# Designing a minibinder against a DUF4237 domain protein

A tryptophan set in a loop is the landmark of this binding site. It belongs to a DUF4237 domain-containing protein from Eubacteriales, and the sequence used here may be just one domain of that protein.

Target sequence: MLGRLLSGKAIGTDELVVRDTKFLDADENIDWEKWAPNGGRVPGTIKENQTIPAGTIIDRYGSQWGKYTSPAGVPYEQRALPYIENPNAYHKYEVLKPIDNVTISEIAPAFEQVGAGIQYELPNNIKKLKELDYIKEIK

Starting binder, 69 residues with three helices: QSMEEIERELYRKLKNLFINILRPATVRQMKKIKRQLKELEEKAEKYGFTELAERARSLREMVAEYLSQ

Predicted complex (target, then binder):
Amino acid sequence: MLGRLLSGKAIGTDELVVRDTKFLDADENIDWEKWAPNGGRVPGTIKENQTIPAGTIIDRYGSQWGKYTSPAGVPYEQRALPYIENPNAYHKYEVLKPIDNVTISEIAPAFEQVGAGIQYELPNNIKKLKELDYIKEIK
Amino acid sequence: QSMEEIERELYRKLKNLFINILRPATVRQMKKIKRQLKELEEKAEKYGFTELAERARSLREMVAEYLSQ
Repeated sequence: MLGRLLSGKAIGTDELVVRDTKFLDADENIDWEKWAPNGGRVPGTIKENQTIPAGTIIDRYGSQWGKYTSPAGVPYEQRALPYIENPNAYHKYEVLKPIDNVTISEIAPAFEQVGAGIQYELPNNIKKLKELDYIKEIK
Repeated sequence: QSMEEIERELYRKLKNLFINILRPATVRQMKKIKRQLKELEEKAEKYGFTELAERARSLREMVAEYLSQ
């Protein structure tokens, strides 16, 4: 077992693995423009310059360098993500101070997932918002 | 393949790398993107696409700053 962990690929980590390699571009990065155009938003549902009040609970599958989140508890398939669901990549945050300049939209179908959830595009990435005491990670 | 088509292809790659920086899955993915931005910068310099090279460098430096935090 240890030898497999030392093979250059971490098993059981927060790694997000695509469900199908067709979702990748030639450089093996997610082809977001092809599969989730217009930032993954459903046209006509986009509300810019919104404020998320303190006390709101938001979550994300992915690193703290991202700024795409949802209200906590949106079912996985409604997020229309290209990855196999990995609980180790799931993070939940409490909003401590109102966050302005948020774009809210419904999530369009993408990556062969139904979509229909809600996404909050934050004005900065998670790490920066934590450093500025706008949010804190919770369990 | 014309020089014009090559430049468009490289800009397309730059755009997709930028989008992936906004939605990064893991630190490992960010490190991979940083390497790919360096490769893109070097290829753009080789073809004389100076503006594209500068944009690739700018994004690579932004990723490096993220990784250093």

All structures and outcomes described here come from computation, not measurement.

In the starting model, that tryptophan, target Trp65, meets binder Pro24, Met30, Tyr66 and Gln69. The binder's first helix lies against target Trp32 and Glu33, the loop after it hydrogen-bonds to target Arg60 and Ser63, and the second helix reaches the target loop from Asp27 to Asn29. Each round makes several replacements in the current lead, the best binder so far, so individual effects can only be inferred.

## Round 1: K13R + L22E

Both positions are in binder helix 1. Lys13 forms a salt bridge with target Asp27, while Leu22 only grazes target Gly66, Lys67 and Tyr68.

The variant scores above the start and becomes the current lead. Arg13 keeps the bridge, and Glu22 adds one to target Lys67. Giving that lysine a charged partner is the likeliest benefit, though Arg13 may contribute.

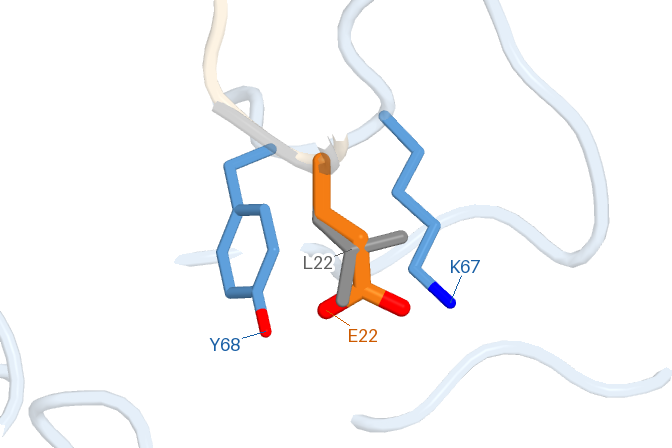
L22E beside target Lys67 and Tyr68, with the old side chain gray, the new one orange and target residues blue. Throughout, dashed lines are the polar contacts of just the one model drawn; the text follows the consensus of the predictions, so the two can differ.

## Round 2: E22W + Q36H

Binder Glu22 pairs with target Lys67. Gln36, in helix 2, hydrogen-bonds to the target's Asn29 and Asp27 backbone.

The result is a large predicted loss. Trp22 lies against target Lys67, Asn124 and Asn125 and makes a backbone bond to Lys67, but no salt bridge. His36 keeps only the Asn29 hydrogen bond, and binder Lys32 loses its own bond to that residue. Added packing apparently cannot replace these polar contacts.

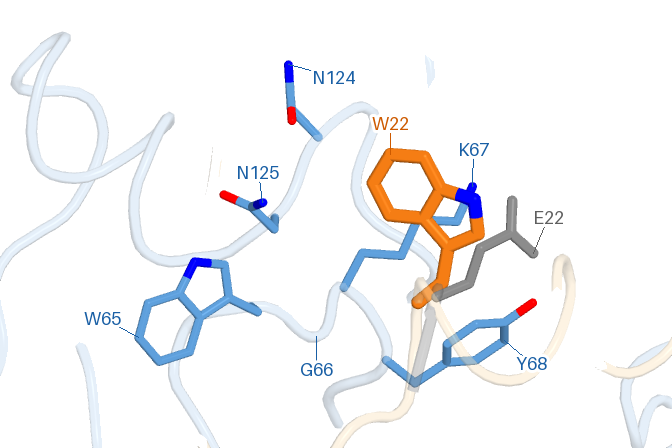
E22W with target Lys67, Asn124, Asn125 and their neighbours.

## Round 3: R13K + E22Q + K43E

Binder Arg13 and Glu22 bridge to target Asp27 and Lys67, respectively. Lys43, in helix 2, has no lasting contact with the target.

This design comes out behind in the prediction. Both bridges disappear, and Glu43 finds no partner. Glutamine has nearly glutamate's shape without its charge, which suggests that charge matters at position 22, although the other replacements could share the blame.

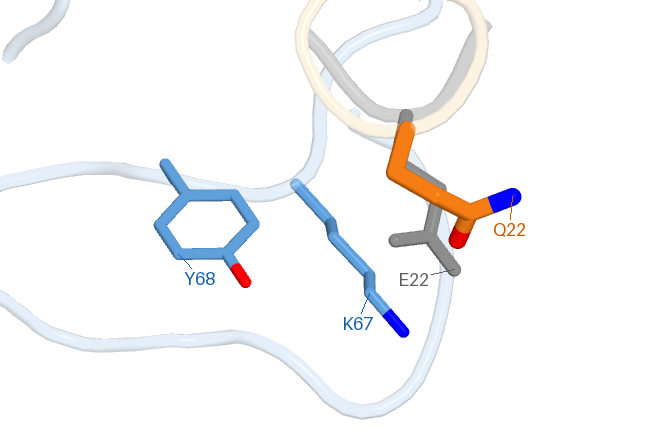
E22Q near target Lys67 and Tyr68.

## Round 4: R13K + I21Y

In binder helix 1, Arg13 pairs with target Asp27 and Ile21 brushes target Trp65.

The modelled interaction gets weaker. Lys13 holds the bridge this time, and Tyr21 engages Trp65 no more than isoleucine does. Binder Arg23 gains a bond to target Tyr68, while binder Pro24 and Lys32 lose contacts with target Gly66 and Asn29. These mixed changes offer no clear cause.

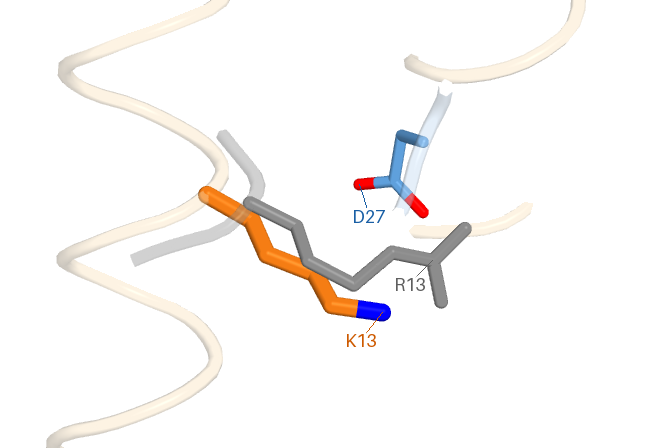
R13K opposite target Asp27.

## Round 5: I21W + Q36T

Binder Ile21 sits at the fringe of target Trp65, and Gln36 hydrogen-bonds to target Asp27 and Asn29.

The pair scores far below the current lead. Trp21 makes no consistent contact, and Thr36 merely rests against Asp27. Binder Lys32 also loses its Asn29 bond. Threonine is probably too short to reproduce glutamine's hydrogen bonds, and the bulky tryptophan may add strain.

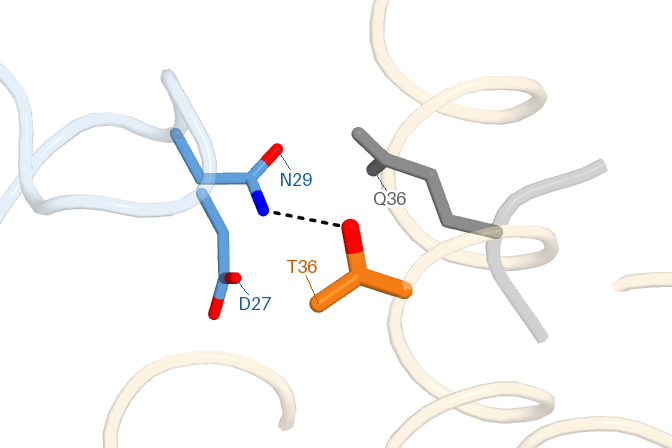
Q36T with target Asp27 and Asn29.

## Round 6: R13K + R23P

Binder Arg13 bridges to target Asp27. Arg23, at the end of helix 1, lies against target Trp32 and Tyr68 and hydrogen-bonds to the Gly39 backbone.

The predicted loss is large, and the binder can no longer be placed reliably. Proline is the main suspect, since it lacks arginine's reach and may distort the backbone leading into the binding loop.

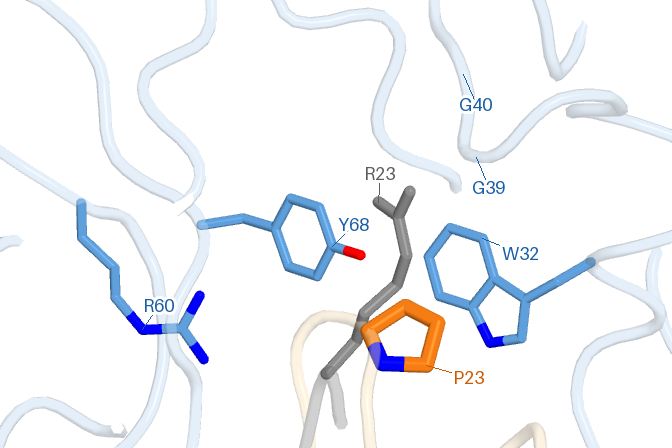
R23P among target Trp32, Gly39, Arg60 and Tyr68.

## Round 7: K32L + Y66F

Lys32, in binder helix 2, hydrogen-bonds to the target's Glu28 backbone and Asn29. Tyr66, in helix 3, meets target Trp65 through packing and a backbone hydrogen bond.

The variant scores below the current lead. Leu32 loses touch with the target, and Phe66 retains only the packing. The missing polar contacts plausibly outweigh a bond gained between binder Asn16 and the target Ile30 backbone.

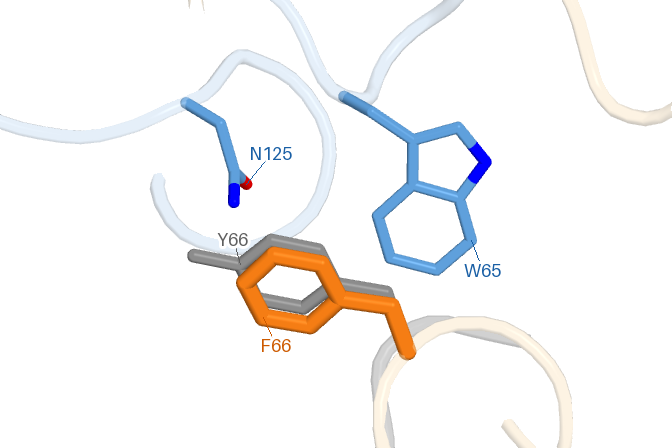
Y66F beside target Trp65 and Asn125.

## Round 8: I21Y + Q36R

Binder Ile21 has only glancing contact with target Trp65, whereas Gln36 bonds to target Asp27 and Asn29.

A predicted loss follows. Tyr21 remains marginal. Arg36 keeps the Asp27 backbone bond and adds a salt bridge there, but neither it nor binder Lys32 bonds to Asn29. That asparagine may be worth more than another charge pair, though Tyr21 could also carry a cost.

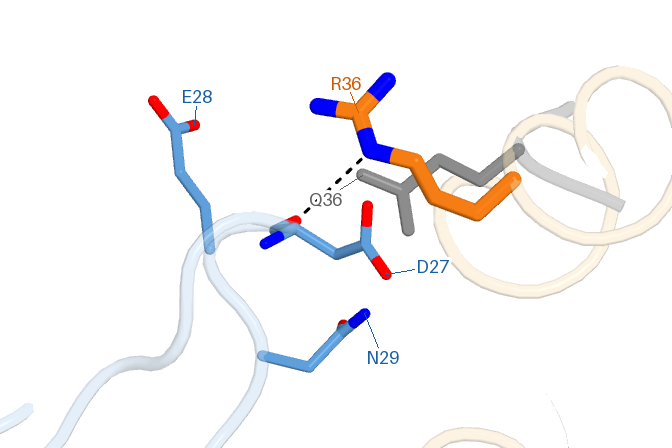
Q36R facing target Asp27, Glu28 and Asn29.

## Round 9: K15Y + Y66I

Lys15, in binder helix 1, forms a salt bridge with target Glu33, and binder Tyr66 leans on target Trp65.

In the prediction, the variant comes out behind. Ile66 preserves both the packing and the backbone bond to Trp65, while Tyr15 touches Glu33 without pairing with its charge. The lost bridge is the simplest explanation.

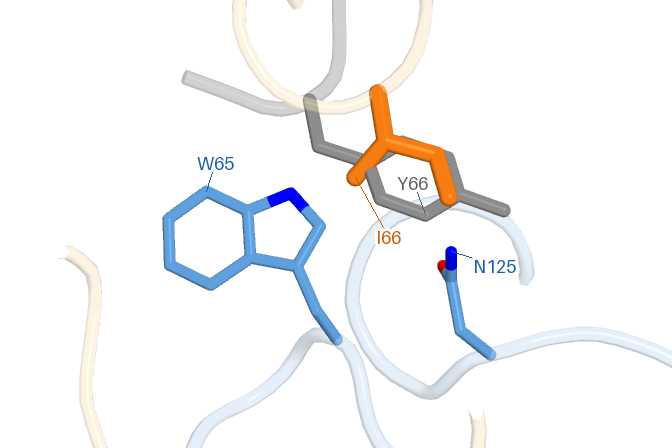
Y66I with target Trp65 and Asn125.

## Round 10: E22M + A25L

Binder Glu22 pairs with target Lys67. Ala25, in the binding loop, nestles against target Leu16 and shares a backbone hydrogen bond with Ser63.

The modelled interaction gets much weaker. Met22 touches Lys67 without a salt bridge. Leu25 still bonds to Ser63 but leaves Leu16, and binder Pro24 trades its bonds to target Arg60 and Ser63 for contacts with Trp32 and Tyr83. A displaced loop probably compounds the lost charge.

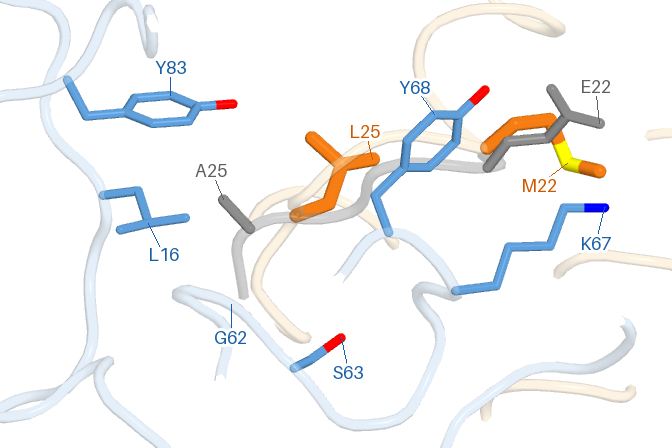
A25L + E22M with target Leu16, Ser63, Lys67 and Tyr83.

## Round 11: N16R + P24S + R57K

In the current lead, Asn16 of helix 1 hardly reaches target Asp25. Binder Pro24 rests on target Trp65 and Gly66, with its backbone bonded to Arg60 and Ser63. Arg57, in binder helix 3, has no regular target partner.

The trio comes out ahead in the prediction and is carried forward. Arg16 forms a salt bridge with Asp25, Ser24 keeps the backbone bonds without proline's packing, and the binder's Arg23 backbone gains a bond to target Arg60. The new bridge, a more adaptable loop or both could be responsible.

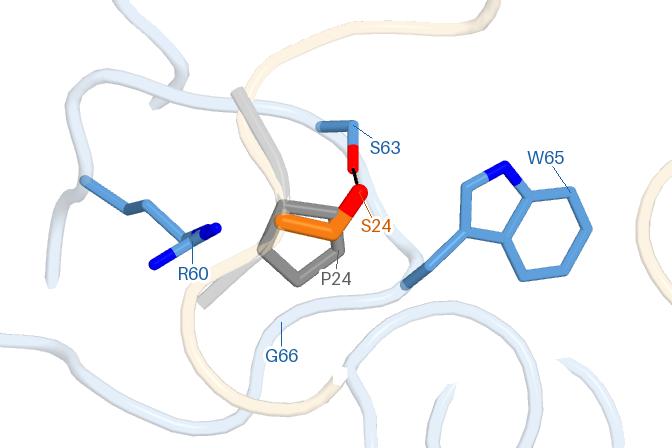
P24S beside target Arg60, Ser63, Trp65 and Gly66.

## Round 12: L17K + I19L

In binder helix 1, Leu17 skims target Asn29, while Ile19 sits against target Trp32 and Glu33.

The design scores far below the current lead, with no dependable binding arrangement from which to read contacts. Lysine might disrupt the binder's own hydrophobic packing, or leucine might fit poorly against Trp32.

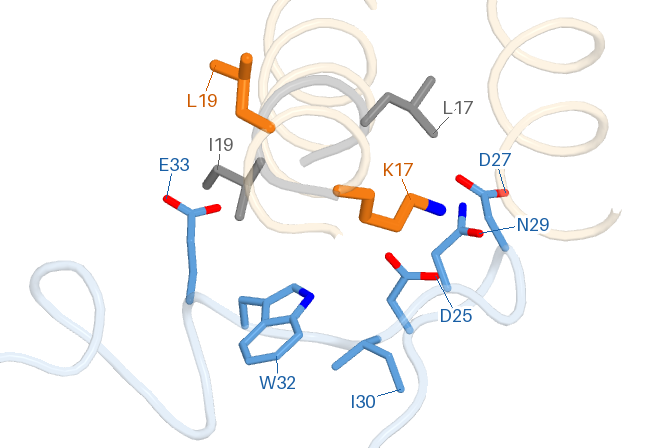
I19L + L17K overlaid on the earlier design's pose, near target Asn29, Trp32 and Glu33.

## Round 13: I19A + A25W

Binder Ile19 spans target Trp32 and Glu33, and binder Ala25 contacts target Leu16 and the Ser63 backbone.

Together they give a predicted loss. Ala19 reaches only Trp32. Trp25 spreads over target Leu16, Gly62 and Tyr83 and hydrogen-bonds to that tyrosine, but gives up the Ser63 bond. The extra surface seemingly fails to offset poorer backbone pairing and reduced helix packing.

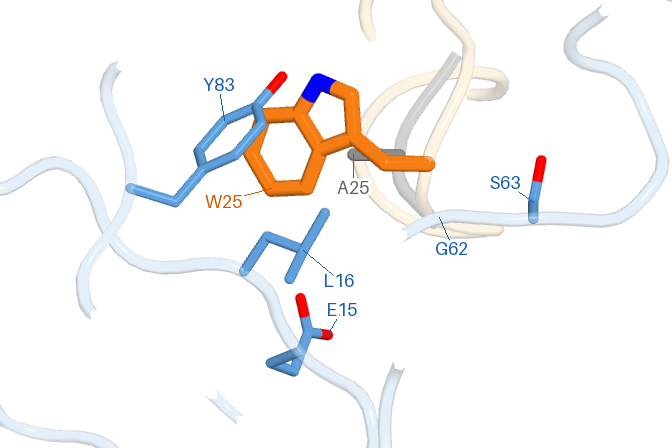
A25W among target Leu16, Gly62, Ser63 and Tyr83.

## Round 14: T26S + Y66D

Thr26, in the binding loop, rests against target Glu15. Binder Tyr66 lies on target Trp65 and, in the current lead, hydrogen-bonds to target Asn125.

The modelled interaction gets stronger, and both replacements are kept. Ser26 hydrogen-bonds to Glu15. Asp66 gives up Asn125 but still touches Trp65 and makes a backbone bond to it, while binder Ser24 and Leu67 also come into contact with that tryptophan. The gain may reflect the Glu15 bond, a closer fit around Trp65, or both.

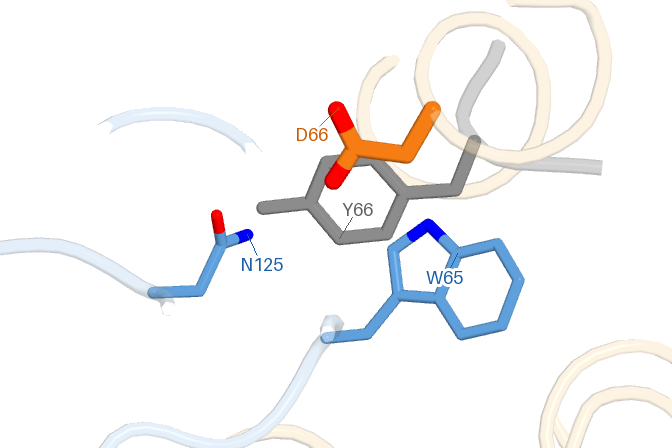
Y66D next to target Trp65 and Asn125.

## Round 15: K15H + R28H

Binder Lys15 forms a salt bridge with target Glu33, as Arg28 of helix 2 does with target Glu15.

The prediction is essentially unchanged, and the current lead stays. His15 touches and hydrogen-bonds to Glu33, while His28 scarcely meets Glu15. Neither bridge seems indispensable here, perhaps because histidine at 15 preserves a polar contact that tyrosine lacks.

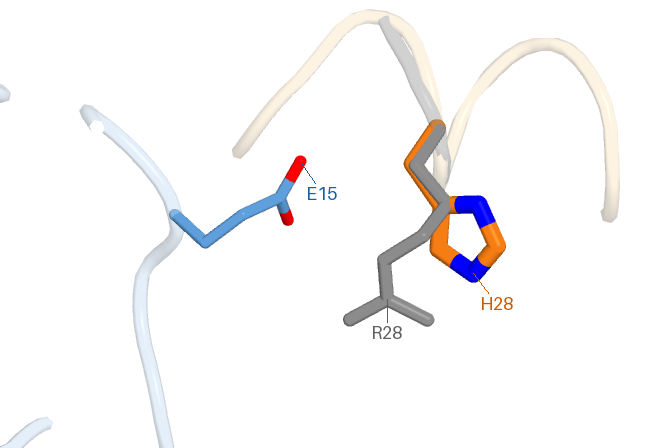
R28H near target Glu15.

## Round 16: E22D + S24A

Binder Glu22 engages target Lys67 through charge, packing and a backbone bond. Binder Ser24, besides its backbone bonds, offers its hydroxyl to target Ser63 and touches Trp65.

This variant scores below the current lead. Asp22 retains every kind of contact with Lys67, but Ala24 keeps only the backbone bonds, and binder Leu67 also parts from Trp65. The missing serine hydroxyl is the more visible explanation, though the shorter acid may matter too.

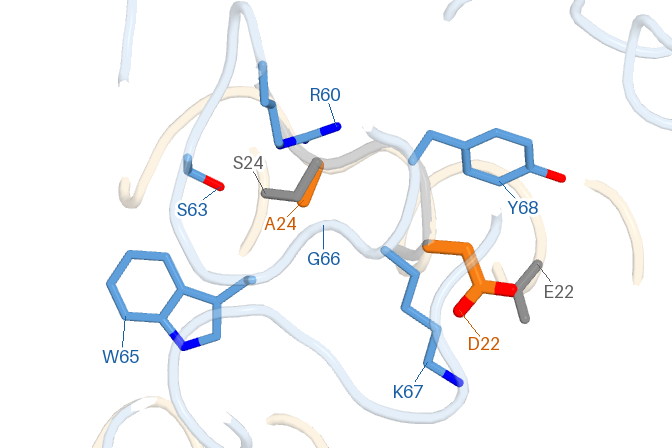
S24A + E22D with target Arg60, Ser63, Trp65 and Lys67.

## Round 17: R23E + D66L

Binder Arg23 contacts target Trp32, Tyr68 and Gly39. Binder Asp66 touches target Trp65 and makes a backbone bond to it.

The design falls far behind in the prediction, and the binder shifts position. Glu23 keeps only Trp32, and Leu66 only its packing. Binder Glu22 and Ser24 lose backbone bonds to target Lys67 and Arg60. Glutamate cannot donate arginine's hydrogen bond to Gly39, which may help unseat this segment.

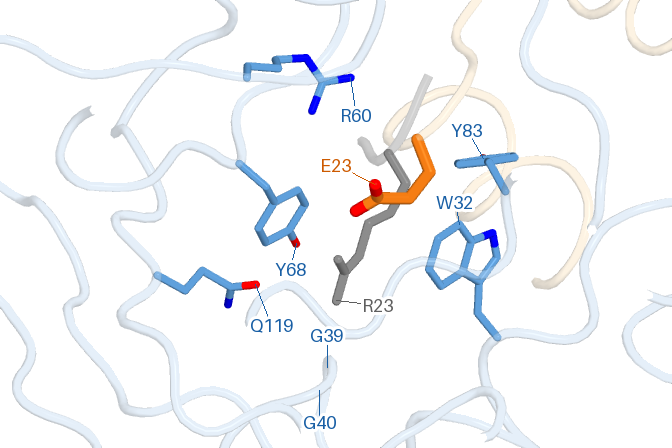
R23E among target Trp32, Gly39, Arg60 and Tyr68.

## Round 18: I19R + E22D + R23T

Along binder helix 1, Ile19 covers target Trp32 and Glu33, Glu22 pairs with target Lys67, and Arg23 reaches target Trp32, Tyr68 and Gly39.

A large predicted loss results. Arg19 meets target Trp32, Gly39 and the Ala36 backbone, Asp22 keeps its contacts, and Thr23 touches both aromatic rings and bonds to target Trp32 and Arg60. Such plentiful contacts explain the drop poorly, although the Gly39 hydrogen bond and the packing against Glu33 are gone.

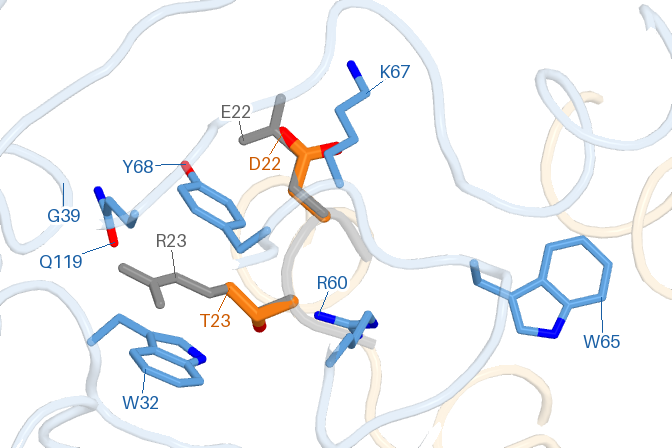
R23T + E22D with target Trp32, Gly39, Lys67 and Tyr68.

## The final design

The best design is that of round 14, which scores far above the start and has a confidently predicted interface. It carries K13R + N16R + L22E + P24S + T26S + R57K + Y66D.

Final sequence: QSMEEIERELYRRLKRLFINIERSASVRQMKKIKRQLKELEEKAEKYGFTELAERAKSLREMVAEDLSQ

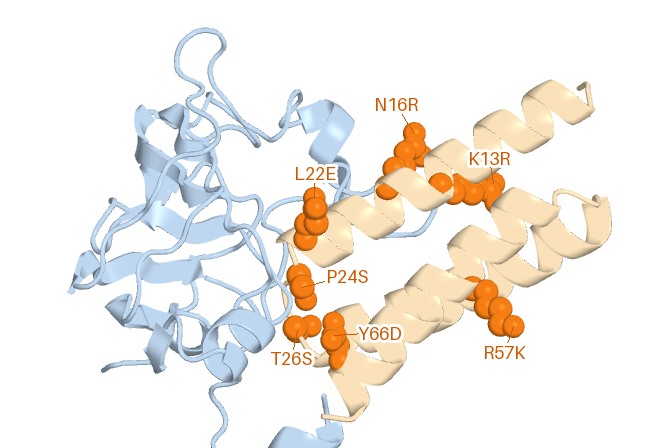
The final complex, with the target pale blue, the binder pale orange and side chains that differ from the start as orange spheres.

## What this target wants from a binder

The predictions favor an interface centred on the end of binder helix 1 and the following loop. Binder Ile19, Asn20 and Arg23 gather around target Trp32, supplying hydrophobic packing, hydrogen bonds and a long side chain that reaches the target's Gly39 backbone. Glutamate is favored at binder position 22, opposite target Lys67. In the loop, small residues fare best: Ser24 and Ala25 pair with the backbone of target Ser63, and Ser26 bonds to target Glu15.

Around this centre, the favored designs place arginine at 13 and 16 near target Asp27 and Asp25, though neither is among the final model's main contacts. They keep polar side chains at 15, 32 and 36, with glutamine at 36 linking target Asp27 and Asn29. Target Trp65 is enclosed by binder Ser24, Val27, Met30, Asp66 and Leu67, with no aromatic partner required.

The predictions disfavor replacing binder Ile19, Arg23 or Gln36, neutralizing position 22, or adding bulk at 21 or 25. Each of these lessons rests on combined replacements, but together they suggest that extra contact surface seldom repays the loss of a well-placed hydrogen bond.